Notes on a minibinder against a cyanobacterial lysozyme inhibitor domain protein

The surface covered here lies mostly on neighbouring strands of the target, with a few loops at its edges. Its chemistry is mixed: Phe55, Trp64, Tyr79, Leu91 and Ile96 offer greasy patches, Glu53 and Glu74 carry negative charge, and Arg89 and Arg99 carry positive charge. The target is the C-type lysozyme inhibitor domain-containing protein from Cyanophyceae, and the binder is a 94-residue helical minibinder. Structures and binding effects alike are computed, not measured, and could be wrong.

Target sequence: MRKSIIKKILPAFLFSAILPMTLIQESASAGEAFCVIKGAYNEILFRDQCIFEQFGGNGSFSIWAKSGLIANRESISVYIVQPGIAEVRGLTTAGINSRWGEAKRSNSDRACWVGEDFTICAY

Starting binder sequence: MKSFAELLEILLRKREAAAAANPDRPEFTPEEREEVAREVFELFGVDPDDPQLRFPSPNDEPMTPEEAYMYVTTFLRLSPEKLRERLEAARAAE

In the starting model, the binder's third helix lies across the strands, its first helix and a loop reach the target's Ala94 to Ile96 stretch, and arginines on its second, third and fourth helices face the target's acids. Each round made one or two swaps in the parent sequence, which changed only when a variant was predicted to be better.

The first round tried Glu61Tyr/Arg86Ala. The pair is predicted to be strongly deleterious. In the parent sequence, loop residue Glu61 formed salt bridges with the target's Arg89 and Arg99, while Arg86, on the last helix, paired with the target's Glu74 and touched Thr93. The model found no reliable placement for the variant, so its new contacts cannot be read. Both swaps removed a charge that faced its opposite, which probably hurt, though their shares cannot be separated.

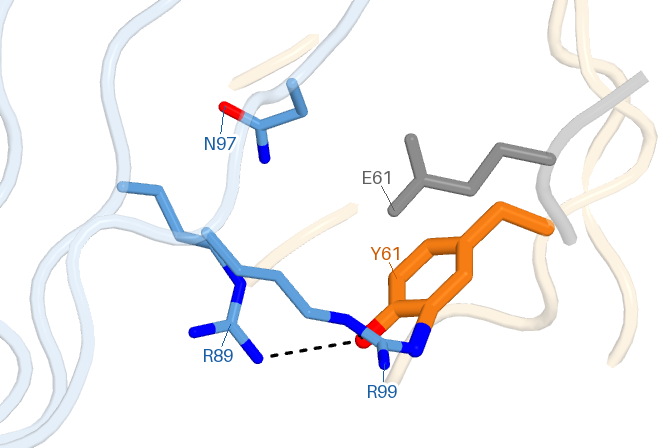
Glu61Tyr in close-up, with the old side chain in gray, the new one in orange and the target's Arg89, Asn97 and Arg99 in blue. Only one of the repeated predictions is pictured each time, with dashes for its possible hydrogen bonds; the description keeps to bonds found in a majority of the models.

The next round paired Glu61Met/Glu66Phe. By the model, this variant is far less likely to bind. Glu66, on the third helix, had rested against the target's Phe55 and Tyr79, and Glu61 had held the two arginines. Again no dependable pose emerged. Methionine cannot replace the charge at 61, a likely part of the loss, but the effect of Phe66 is not isolated.

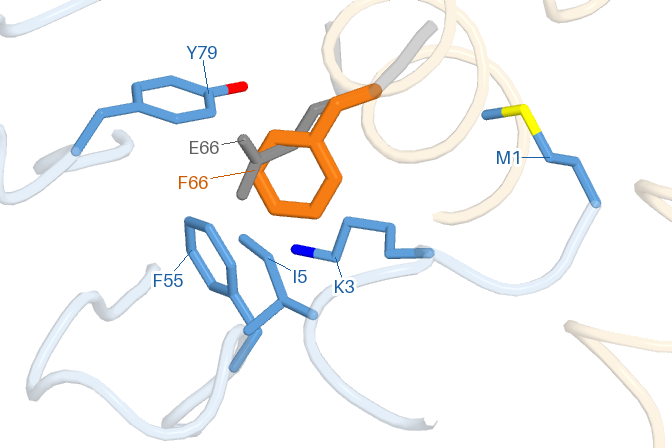
Glu66Phe, laid onto the earlier design's pose, with the target's Met1, Lys3, Ile5, Phe55 and Tyr79.

Phe75Met was tested alone, and it is predicted to destabilize the complex severely. Phe75 sits on the third helix, where its ring lay against the target's Leu91. Met75 kept no lasting contact, the binder shifted, and two contacts elsewhere went too: Phe4 with Gly95, and the Thr74 hydrogen bond to Ser75. A flexible methionine chain may simply be a poorer cover for Leu91 than a flat aromatic ring.

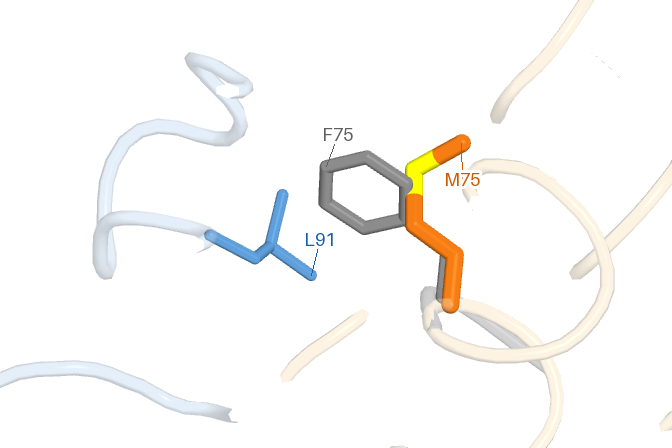
Phe75Met, with the old binder laid onto the new pose, beside the target's Leu91.

Glu67Tyr followed, and it is predicted to be damaging. Glu67, also on the third helix, had touched the target's Tyr79 and formed a salt bridge with Arg89. Tyr67 turned instead to Asn97, with a hydrogen bond and packing, as the pose shifted. Met70 and Thr74 gained contacts with Trp64, yet Tyr79 lost its contacts with Glu66 and Met70. The new contacts probably did not repay the lost charge pairing with Arg89.

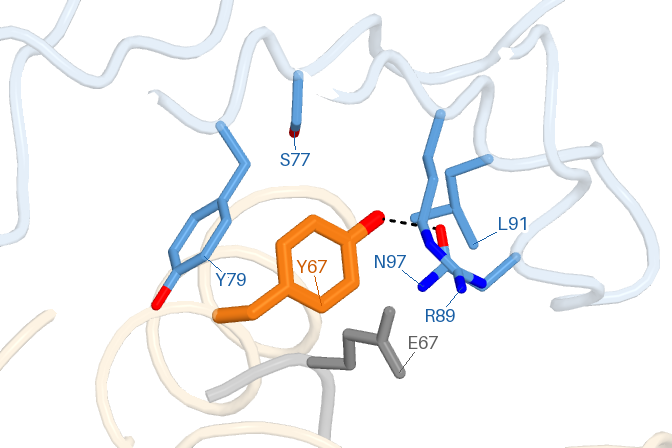
Glu67Tyr in close-up, with the target's Ser77, Tyr79, Arg89, Leu91 and Asn97.

The swap in the following round was Arg38Gln, on the second helix. It is predicted to be neutral, and the parent sequence was kept. Neither side chain held a steady contact with the target, which fits the small effect, even though the modelled pose moved somewhat.

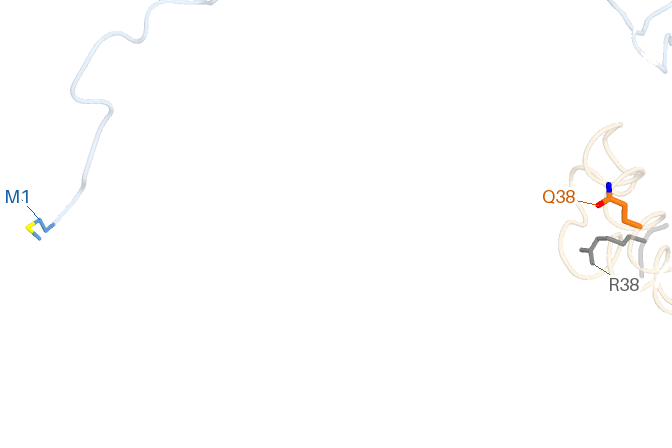
Arg38Gln in close-up, with the target's Met1 nearby.

Arg38Gly/Glu67Lys returned to both of these positions. The combination is predicted to be highly deleterious, with no trustworthy pose. Lys67 would place a positive charge where Glu67 had met the target's Arg89, so repulsion is a plausible cause. Glycine can also loosen a helix, however, and the pair does not tell the two effects apart.

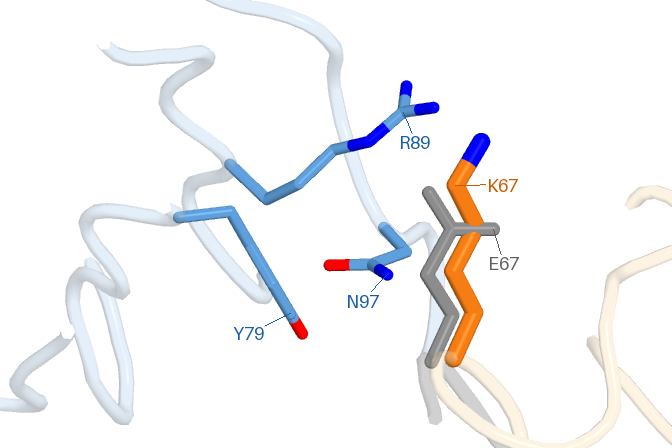
Glu67Lys, laid onto the earlier design's pose, with the target's Tyr79, Arg89 and Asn97.

Phe4Leu/Glu61Ala came next, and the complex is predicted to be greatly destabilized. Phe4, on the first helix, had covered the target's Ala94 and Gly95, and Glu61 had bridged the two arginines. The model could not place the variant with confidence. Alanine leaves those arginines without their partner, which probably contributed; the cost of the smaller, non-aromatic Leu4 remains unclear.

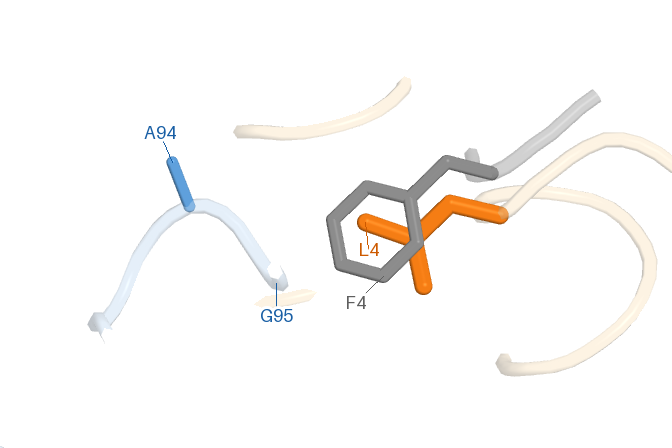
Phe4Leu in close-up, with the target's Ala94 and Gly95.

Leucine was tried at position 4 again, now as Phe4Leu/Thr74Asp. This pair, too, is far less likely to bind, by the model. Here a pose could be read: Leu4 only grazed Ala94 and Gly95. Asp74, on the third helix, kept the hydrogen bond to the target's Ser75 and the contact with Leu91 but lost the one with Glu74, as did the binder's Leu78. Two negative charges near each other may have repelled, though the weakened Leu4 contact could matter as much.

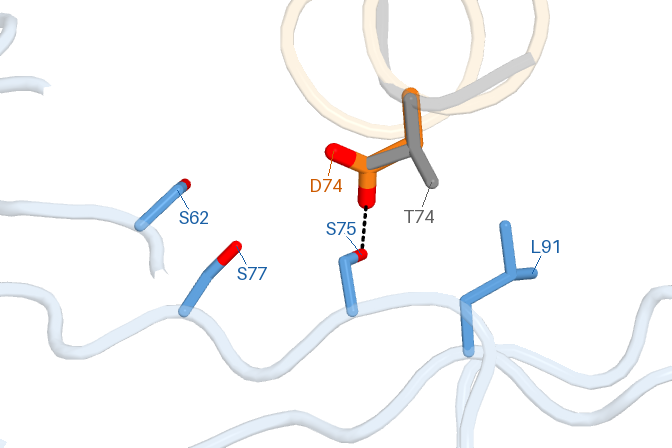
Thr74Asp, with the old binder laid onto the new pose, and the target's Ser62, Ser75, Ser77 and Leu91.

The next variant carried Glu31Gln/Met70Glu. It is predicted to be advantageous, and it became the parent sequence. Residue 31, on the second helix, had no steady contact before or after. On the third helix, Glu70 kept Met70's packing on the target's Phe55 and Tyr79 and added a hydrogen bond to Ser62, while Leu78 lost its contact with Glu74. A polar group that can satisfy Ser62 is the likeliest gain, but this round alone cannot assign the credit.

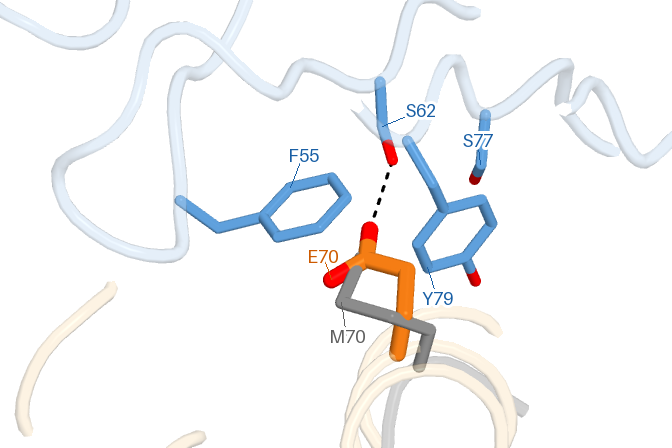
Met70Glu in close-up, with the target's Phe55, Ser62, Ser77 and Tyr79.

Working from that sequence, the round of Glu67Leu/Glu70Asp is predicted to be severely damaging. Asp70 still packed on Phe55 and Tyr79 and was modelled with hydrogen bonds to Ser62, Ser77 and Tyr79. Leu67 still touched Tyr79 and Arg89, but without a salt bridge. The loss of charge at 67 is the more visible deficit, so extra hydrogen bonds at 70 apparently did not make up for it.

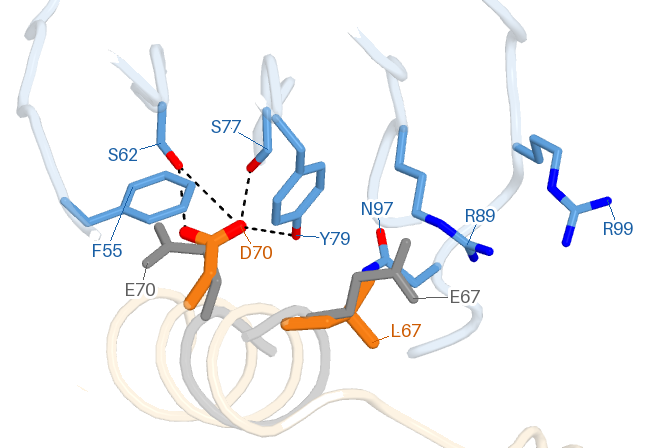
Glu67Leu and Glu70Asp together, with the target's Phe55, Ser62, Ser77, Tyr79, Arg89, Asn97 and Arg99.

Glu67Tyr was then repeated in the new parent sequence. The model expects a large loss of binding, steeper than when the same swap was made in the starting design. This time no pose was reliable, so the earlier contact with Asn97 cannot be confirmed. The missing partner for Arg89 remains the simplest explanation.

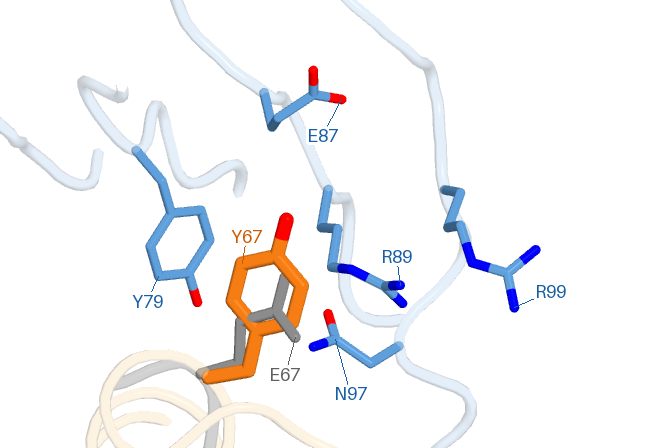
Glu67Tyr in the newer parent sequence, with the target's Tyr79, Glu87, Arg89, Asn97 and Arg99.

Pro30Gln/Phe75Tyr was the next pair. It is predicted to stabilize the complex, and it was carried forward. Pro30, on the second helix, had only packed on the target's Glu53; Gln30 kept that contact and added hydrogen bonds to Ser29 and to the backbone of Gln54. Tyr75 stayed against Leu91, as Phe75 had. Arg86 lost a hydrogen bond to the backbone of Thr93. Glutamine's polar side chain offers the clearer explanation, but the swaps were not tested apart.

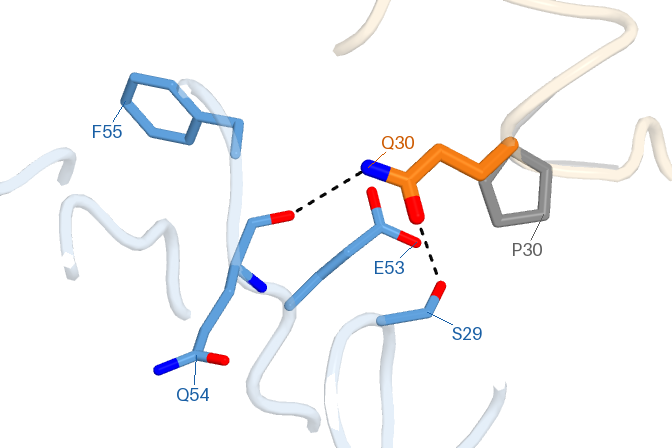
Pro30Gln in close-up, with the target's Ser29, Glu53, Gln54 and Phe55.

Glu67Ser/Glu70Phe replaced both third-helix acids. It is predicted to be profoundly destabilizing, and no confident arrangement was found. Ser67 has no charge for Arg89, and Phe70 cannot hydrogen-bond to Ser62 through its side chain. Either loss could be responsible.

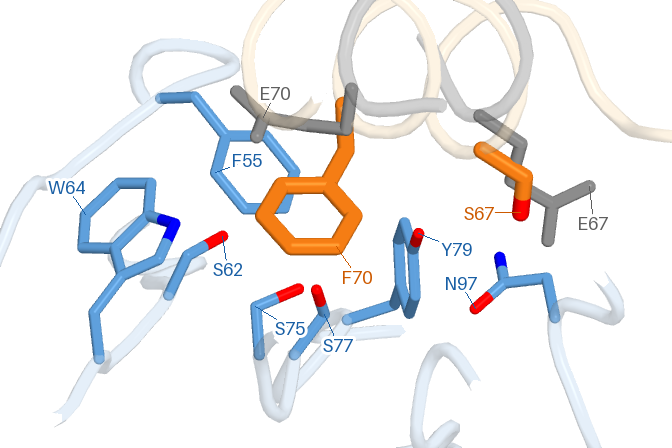
Glu67Ser and Glu70Phe together, with the target's Phe55, Ser62, Trp64, Ser75, Ser77, Tyr79 and Asn97.

Gln31Glu restored the original residue at 31. The model sees essentially no difference, so Gln31 stayed. Neither residue met the target steadily. This suggests that the earlier gain from Glu31Gln/Met70Glu came mainly from Glu70, although the check was made in a later sequence.

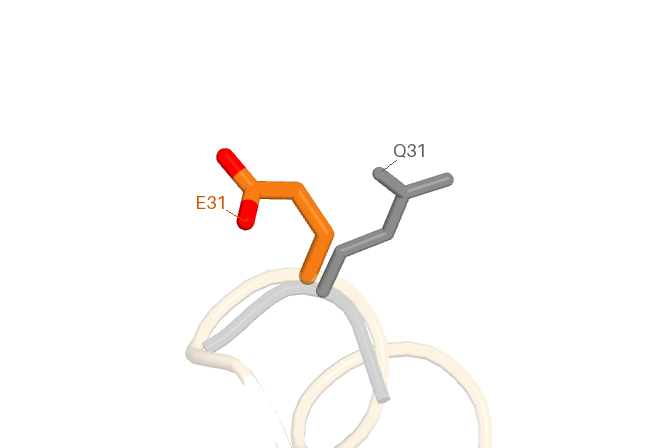
Gln31Glu in close-up; no target residue is close enough to be drawn.

Glu67Asp kept the negative charge but shortened the side chain. Even so, it is predicted to be extremely deleterious, and the pose was not dependable. Aspartate may be too short to serve both Tyr79 and Arg89 from this place on the helix.

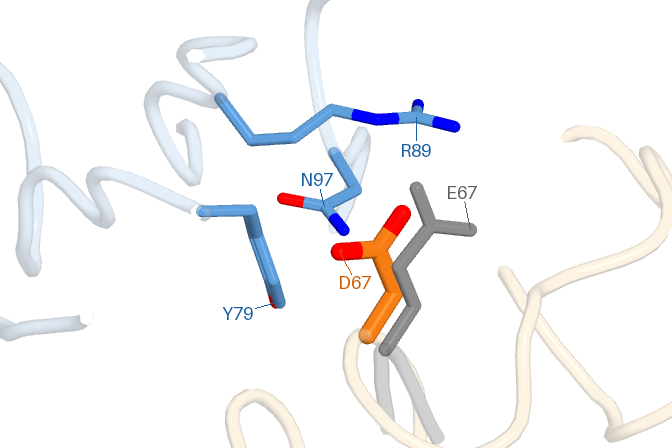
Glu67Asp, laid onto the earlier design's pose, with the target's Tyr79, Arg89 and Asn97.

Gln30Tyr/Arg86Ile was tried next, and it is much less likely to bind, by the model. Tyr30 moved onto Phe55 and lost the hydrogen bonds made by Gln30, while Ile86 touched Ala94 but gave up the salt bridge with Glu74. The binder shifted; Tyr75 gained contacts with Gly95, as Pro58 and Tyr71 lost theirs. Greasy contacts probably could not replace the lost polar ones, though the shares of the two swaps are unknown.

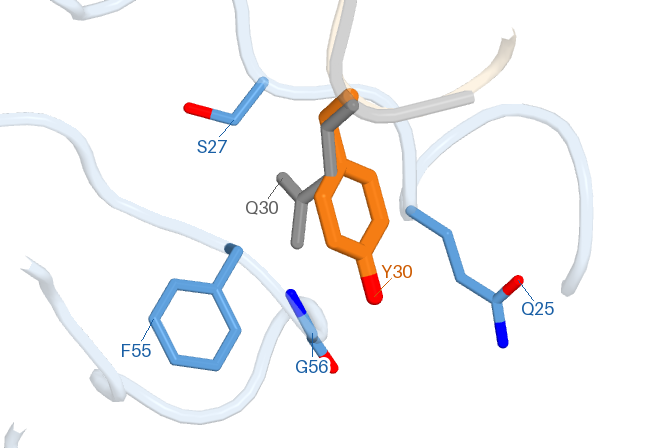
Gln30Tyr, with the old binder laid onto the new pose, and the target's Gln25, Ser27, Phe55 and Gly56.

Thr73Ser, on the third helix, was a single swap. It is predicted to be beneficial and entered the parent sequence. Neither side chain had a steady contact with the target, and the contacts do not explain the gain.

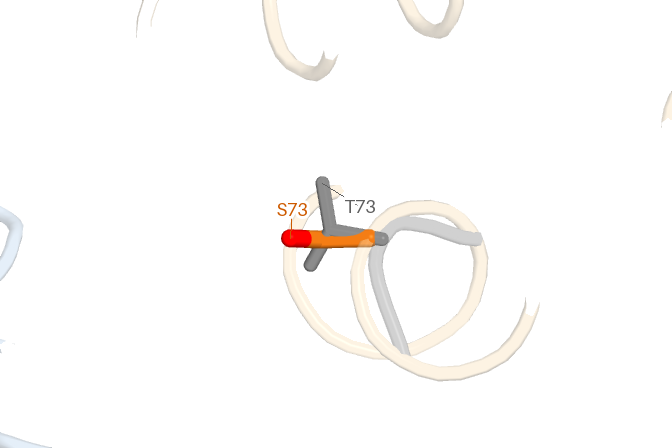
Thr73Ser in close-up; no target residue is close enough to be drawn.

That variant is the best of the series, predicted to be far better than the starting design. It carries Pro30Gln, Glu31Gln, Met70Glu, Thr73Ser and Phe75Tyr.

Final binder sequence: MKSFAELLEILLRKREAAAAANPDRPEFTQQEREEVAREVFELFGVDPDDPQLRFPSPNDEPMTPEEAYEYVSTYLRLSPEKLRERLEAARAAE

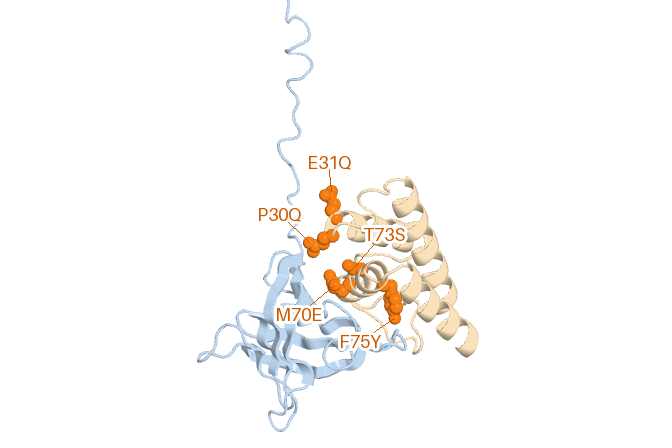
The whole final complex, with the target in pale blue, the binder in pale orange and the side chains that differ from the start as orange spheres.

For this target, the predictions favor a third helix that matches the strands residue by residue. Position 67 is the clearest lesson: it wants glutamate, long and negative, against Tyr79 and Arg89. Tyrosine and aspartate each failed there alone, and lysine, leucine and serine failed in pairs. Position 70 favors glutamate, which reaches Ser62 while resting on Phe55 and Tyr79; aspartate and phenylalanine fared badly only alongside changes at 67, so their own effects are open. Position 75 needs an aromatic ring over Leu91: phenylalanine and tyrosine both served, and methionine did not.

Elsewhere the advice is more tentative, because the swaps came in pairs. Glutamine at 30 suits the polar edge near Glu53 and Gln54. It seems wise to keep Glu61 for the target's arginines, Arg86 for Glu74, Phe4 over Ala94 and Gly95, and an uncharged Thr74 beside Glu74. Positions 31 and 38 tolerated a swap between a charged residue and glutamine, so they are better places for other needs, such as solubility. What to avoid is trading a matched charge for a greasy or oppositely charged side chain, or assuming that a new contact will repay a lost salt bridge.